Substitutions in a nanobody against a DUF5615 domain-containing protein

The target, a DUF5615 domain-containing protein from Alphaproteobacteria: MRFVVDANLPPDIADWLRSRGHDAVAVRDLGLRESPDGPIWDAALARGAVVITKDADFAMWALSRDPAPRIVWLRTGNLRRRAQLEHLDKVWLSVLNRLANDAPIVEVW

The starting nanobody, numbered sequentially along the chain, as is the target: QVQLVESGGGLVQAGGSLRLSCGASGTSLRVIITGWYRQASGKQRELVASILDDGRTYYADSVKGRFTISRDNAKNTVYLQMNSLKPEDTAVYYCKALVYAGGRTGFYWGQGTQVTVSS

Structure prediction before any mutation:
Amino acid sequence: MRFVVDANLPPDIADWLRSRGHDAVAVRDLGLRESPDGPIWDAALARGAVVITKDADFAMWALSRDPAPRIVWLRTGNLRRRAQLEHLDKVWLSVLNRLANDAPIVEVW
Amino acid sequence: QVQLVESGGGLVQAGGSLRLSCGASGTSLRVIITGWYRQASGKQRELVASILDDGRTYYADSVKGRFTISRDNAKNTVYLQMNSLKPEDTAVYYCKALVYAGGRTGFYWGQGTQVTVSS
């Protein structure tokens, strides 16, 4: 599965996704580090990628925009990098199952 | 089995007010995001306002200061208070929601309610 990791998340998440066999890229590595969310959205659509973000704006845009990438919305607050990866590891199979069932947005609490 | 039902539309004079309701029904549902859209005759449907389950809101520029979106979680209902209505607000108003129910998450639309603002 393909993922784009939003700029306000640690790029370690992209590394972690790759270690799970996914095609993942951090927005920072695309040269979009300080871009508004529009170019990030467009990059995800062009790649057929799921966006991983903690920004509610992506979730609100998915309400109104068509086409929209699928979104993994991290609603855990501001976790430290290691804690964020540990939490993702705990819930990852559930996230993948919900994406496989065509969930447009998967919330992670 | 999730249903969204709009109500509160009608005919009103310019400068008047209406309150629209979007009620969500279904077994064990949680409404995550709700948006109000409108579609004037011959035009594309446009987002007017939206609200997250944490209370964060968005408004289109054309309605800022006149429309207020709010929610009542106990009733699974989202409201659109429309004040200082203008003839250009005339449209069918639809609600759309992201709903979690029965282990699945998806978008649902209501059937719409007509708002007509006479000059």

All structures and binding effects described here are computed predictions, not measurements.

The first mutant changes I to F at position 33 in CDR1 and S to I at position 50 in CDR2. I33 packs against the target's helical A59 and L63, while S50 grazes M60 and L63. Predicted affinity is much lower than for the starting sequence, which remains the parent sequence. The model cannot place the mutant with confidence. Two bulkier side chains may crowd the same helix, though either could be responsible.

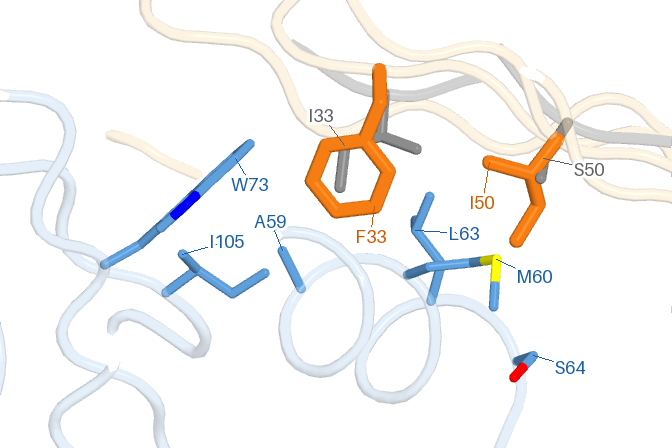
I to F at position 33 and S to I at position 50, with old side chains in gray, new ones in orange and target residues, including A59, M60 and L63, in blue. Each close-up shows one of several predicted models, with close polar atoms joined by dashes; some don't hold up in repeat predictions, and the text doesn't count them.

Next come L to Y at position 52 in CDR2 and K to S at position 96 in CDR3. L52 rests on the target's M60 and W73, and K96 lies against its L63 and hydrogen-bonds to that residue's backbone. By the model, this mutant is far less likely to bind. No reliable pose emerges. Tyrosine may fit the hydrophobic patch poorly, and serine is probably too short to reach L63.

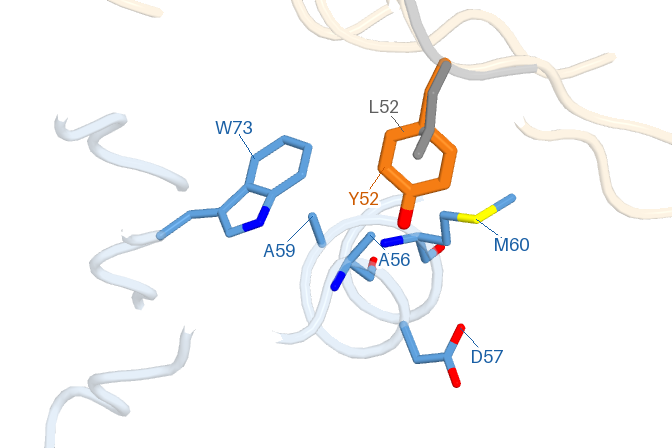
L to Y at position 52, laid onto the parent sequence's pose, near target M60 and W73.

R to M at position 30 replaces a CDR1 arginine that forms a salt bridge with the target's E107 and sits near its like-charged R75. Predicted affinity is lower. M30 makes no lasting contact with the target. The nanobody's D54 gains a salt bridge to R75 and its L98 packs on target P104, but these apparently do not make up for the lost pairing with E107.

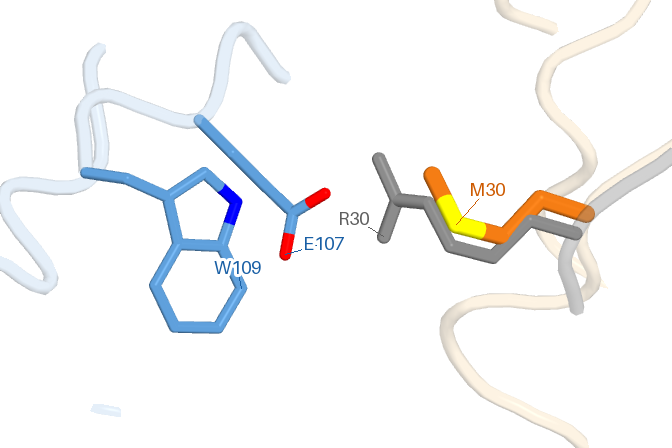
R to M at position 30, with target E107 and W109.

G to M at position 35 in CDR1 is paired with T to D at position 105 in CDR3. G35 only brushes the target's L63, and T105 lightly meets its A103, P104 and I105. The mutant is much less likely to bind, by the model, and its placement is uncertain. Methionine may lack room where glycine stood, or aspartate may bring an unpaired charge to a nonpolar surface.

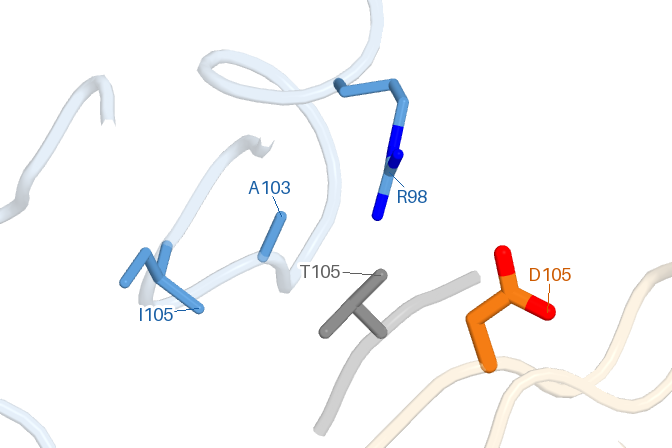
T to D at position 105, with target R98, A103 and I105.

Another mutant carries D to T at position 53 in CDR2 and R to K at position 104 in CDR3. D53 forms a salt bridge with the target's R75, close to the like charge of its E107, while R104 has marginal contact with target N101. Predicted affinity falls sharply, and there is no dependable pose. Losing the charge that pairs with R75 is a plausible cause, although the lysine is not tested separately.

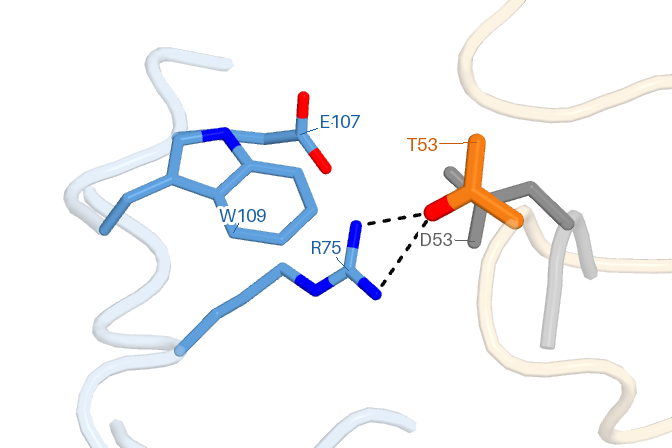
D to T at position 53, with target R75, E107 and W109.

S to G at position 28 in CDR1 comes with F to L at position 107 in CDR3. S28 has no consistent target contact, whereas F107 packs on the target's A62, L63 and P104. Here predicted affinity is far lower. G28 also stays clear of the target, and L107 only skims L63 and P104. The smaller side chain probably underfills this site, though glycine could also loosen CDR1.

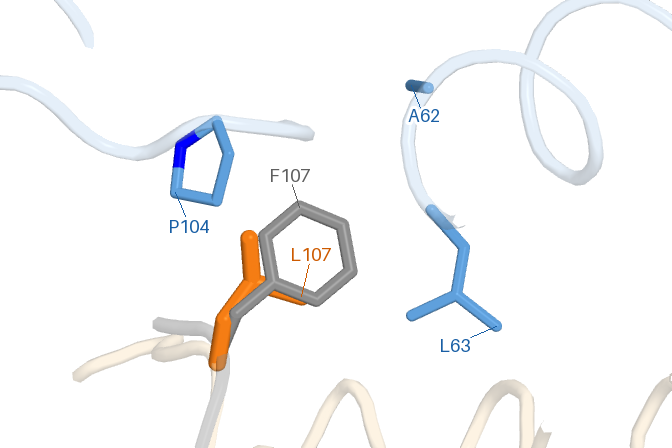
F to L at position 107, with target A62, L63 and P104.

S to R at position 50 alone changes the small residue beside the target's M60 and L63. The model makes this mutant much less likely to bind. R50 packs on M60 and hydrogen-bonds to its backbone, but the nanobody's I33 loses its packing on L63. A long, charged side chain seems to win its own contacts by disturbing the fit around it.

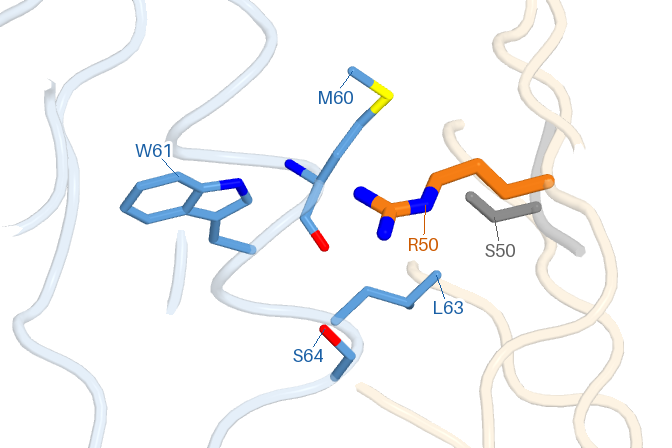
S to R at position 50, with target M60, W61, L63 and S64.

G to P at position 106 alters a CDR3 glycine at the edge of the target's P104. Predicted affinity is much lower. P106 remains just as peripheral, while the nanobody's Y100 gains packing on target R98 and its T105 hydrogen-bonds to the backbone of target I105. These contacts do not explain the loss. Proline's restricted backbone may strain the loop.

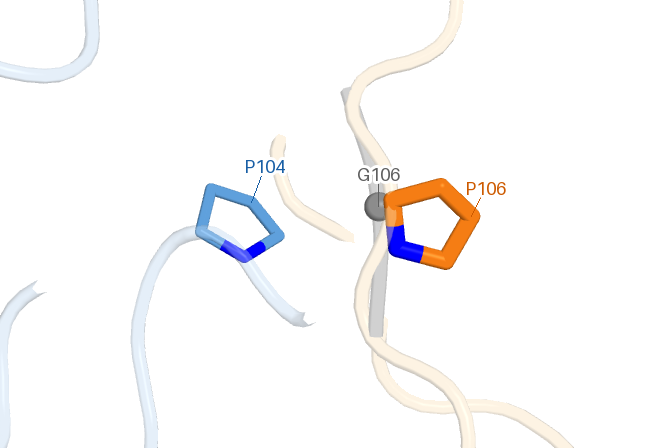
G to P at position 106, with target P104.

L to M at position 52 is combined with G to S at position 106, changing the leucine on the target's M60 and W73 and the glycine by its P104. Predicted affinity is essentially unchanged, and the parent sequence is still the starting one. M52 keeps leucine's partners and also reaches target A56, while S106 only grazes P104. Both substitutions appear tolerated, unless their effects cancel.

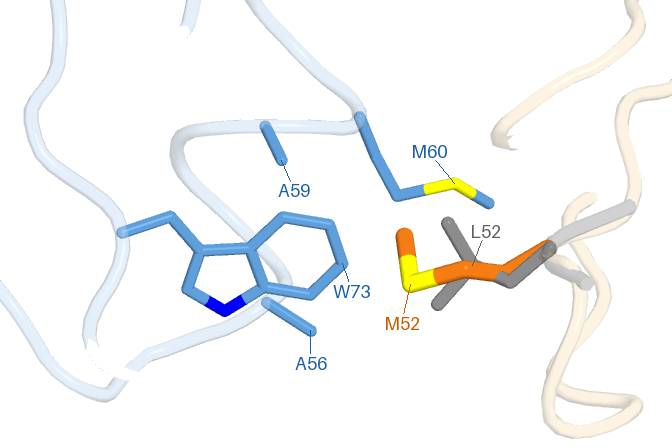
L to M at position 52, with target A56, A59, M60 and W73.

D to T at position 54 replaces a CDR2 aspartate in faint contact with the target's R75. Predicted affinity is higher, and this mutant becomes the parent sequence. T54 touches R75 just as lightly, but the nanobody's R56 now forms a salt bridge with target D57. Removing a nearby negative charge may free R56 to pair across the interface, which would make the benefit indirect.

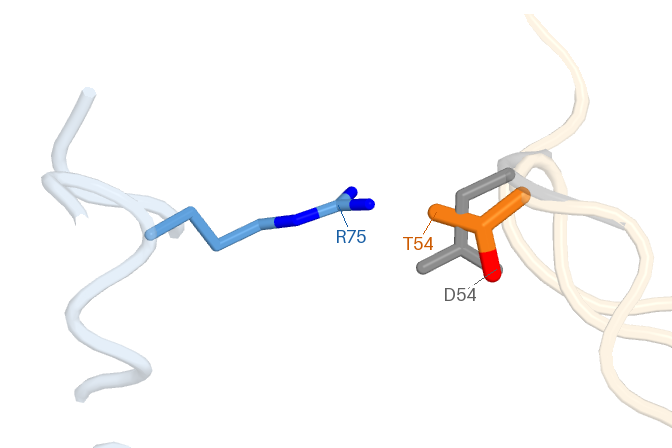
D to T at position 54, with target R75.

On that background, G to N at position 35 and G to N at position 106 replace glycines that brush the target's L63 and P104, respectively. By the model, the mutant is far less likely to bind, and neither substitution is kept. No trustworthy pose is found. Both mutants that enlarge position 35 fare badly, which hints at limited room there, but each carries a second substitution.

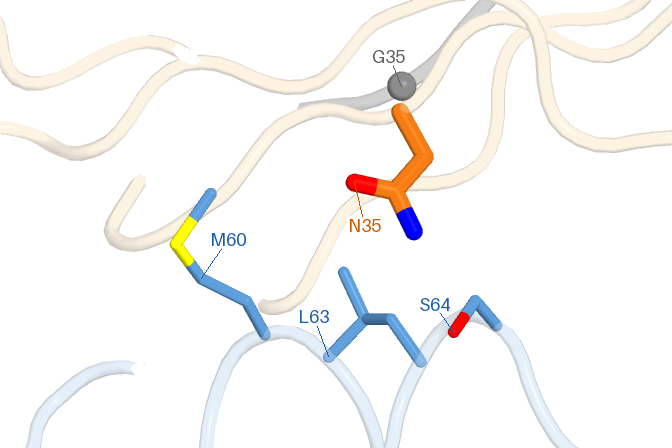
G to N at position 35, with target M60, L63 and S64.

The next substitutions are Y to H at position 58 in CDR2 and Y to E at position 100 in CDR3. In the parent sequence, Y58 has slight contact with the target's M60, and Y100 packs against its R98. This mutant is more likely to bind, by the model, and both substitutions join T54 in the parent sequence. H58 stays at the margin of M60. E100 forms a salt bridge with R98, despite lying near the target's like-charged E107. The charge pair is a reasonable explanation, though histidine may contribute.

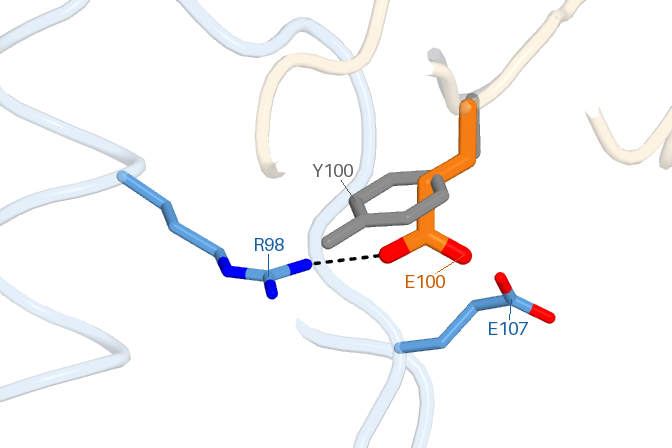
Y to E at position 100, with target R98 and E107.

I to M at position 33 is tried with G to S at position 106. I33 packs on the target's A59 and L63, and G106 borders its P104. Predicted affinity rises, so both pass into the parent sequence. M33 keeps the old contacts and extends to target M60 and I105, while S106 remains peripheral. The nanobody's K96 loses its hydrogen bond and packing with L63. Flexible, unbranched methionine may fill the space between the target's helix and strand better than isoleucine, although neither substitution is tested alone.

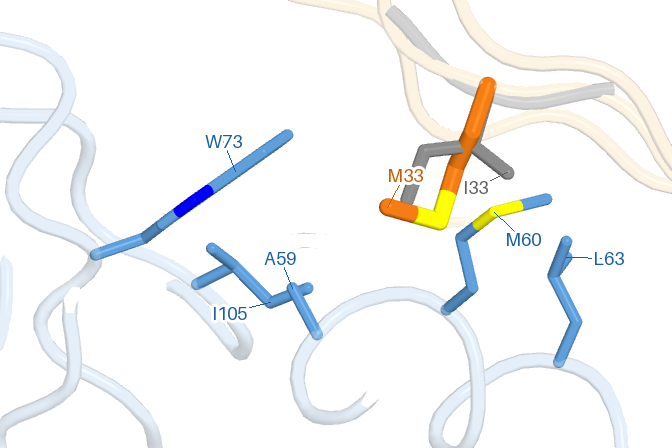
I to M at position 33, with target A59, M60, L63, W73 and I105.

S to G at position 50 accompanies F to L at position 107. S50 lies lightly against the target's M60 and L63, and F107 covers its A62, L63 and P104. Predicted affinity is far below that of the parent sequence. G50 only grazes M60, and L107 packs on L63 and P104 but misses A62. The nanobody's M33, Y37 and H58 gain packing on target W73, S64 and W61, respectively, while its L47 leaves S64 and its E100 loses the salt bridge to R98. Shrinking these side chains may let the nanobody settle into a poorer fit.

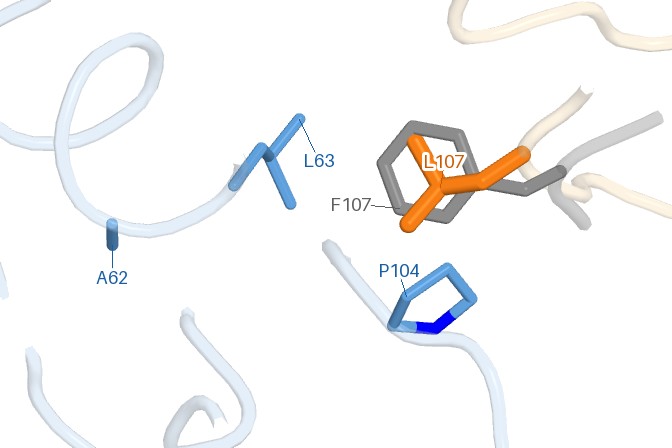
F to L at position 107, with target A62, L63 and P104.

F to G at position 107 alone removes the ring that sits on the target's A62, L63 and P104. The mutant is much less likely to bind, by the model, and cannot be positioned reliably. This isolates the position and, together with both leucine mutants, suggests that the site needs a large hydrophobic side chain.

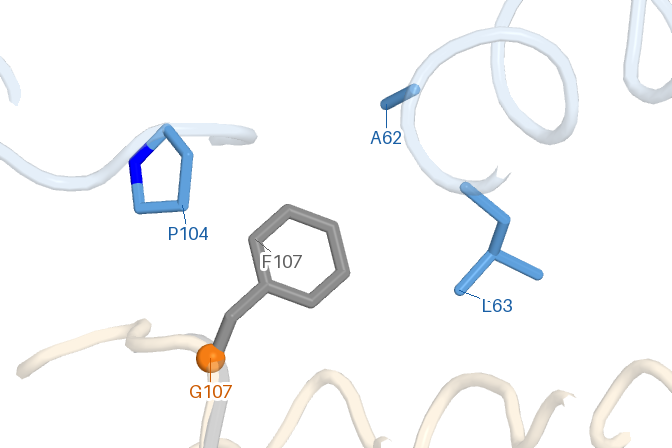
F to G at position 107, laid onto the parent sequence's pose, with target A62, L63 and P104.

In CDR1, I to Y at position 32 is paired with T to M at position 34. I32 packs against the target's E107, and T34 has little contact with its L63. Predicted affinity drops steeply, and the parent sequence stands. Y32 and M34 meet the same partners, and the nanobody's K96 regains its hydrogen bond to the L63 backbone. However, R30 moves away from target R75 and loses its salt bridge to E107, and M33 no longer packs on target M60. The added bulk probably reshapes CDR1.

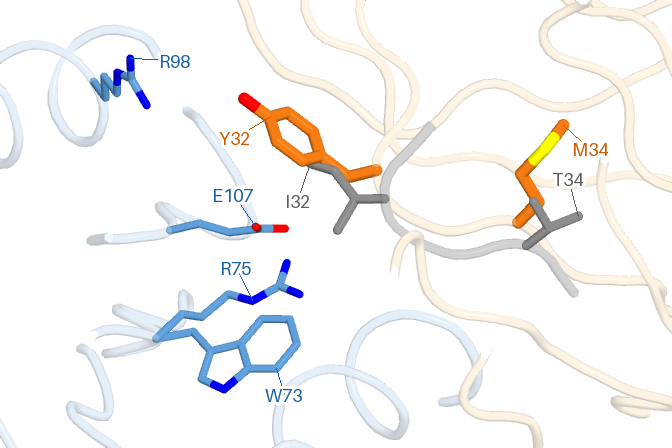
I to Y at position 32 and T to M at position 34, with target W73, R75, R98 and E107.

The best design overall carries M33, T54, H58, E100 and S106. Its predicted affinity is much higher than that of the starting nanobody, and its interface is modelled with confidence.

Its sequence: QVQLVESGGGLVQAGGSLRLSCGASGTSLRVIMTGWYRQASGKQRELVASILDTGRTHYADSVKGRFTISRDNAKNTVYLQMNSLKPEDTAVYYCKALVEAGGRTSFYWGQGTQVTVSS

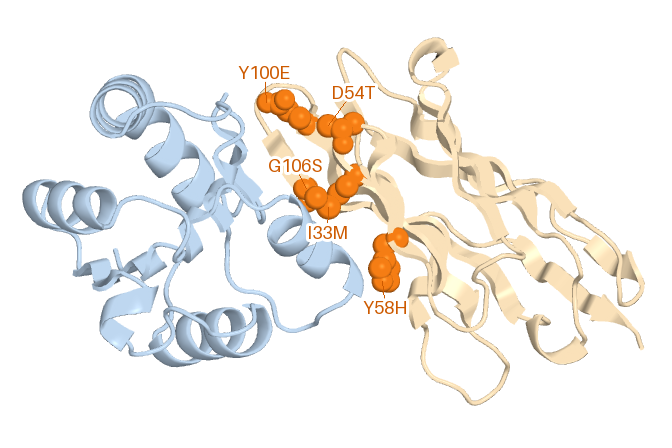
The final complex, with the target in pale blue, the nanobody in pale orange and side chains that differ from the start as orange spheres.

The predictions favor a closely fitted hydrophobic core against this target. The nanobody's M33 spans target A59, M60, L63 and I105, and its F107 supplies a large ring over A62, L63 and P104. Leucine, or apparently methionine, at nanobody position 52 suits target M60 and W73, and the nanobody's L98 covers P104 and I105. In the framework, Y37 packs on target L63 and hydrogen-bonds to its backbone, and L47 rests on S64.

Around that core, the model favors complementary charges: nanobody R30 with target E107, D53 with R75, R56 with D57, and E100 with R98. Neutral threonine is preferred to aspartate at nanobody position 54. The predictions argue against removing the charge at position 30, shrinking F107, or placing arginine at 50 or proline at 106. Less certainly, since the evidence comes from paired substitutions, they favor keeping S50 and D53 and avoiding extra bulk at nanobody positions 32 through 35, where methionine at 33 is the exception.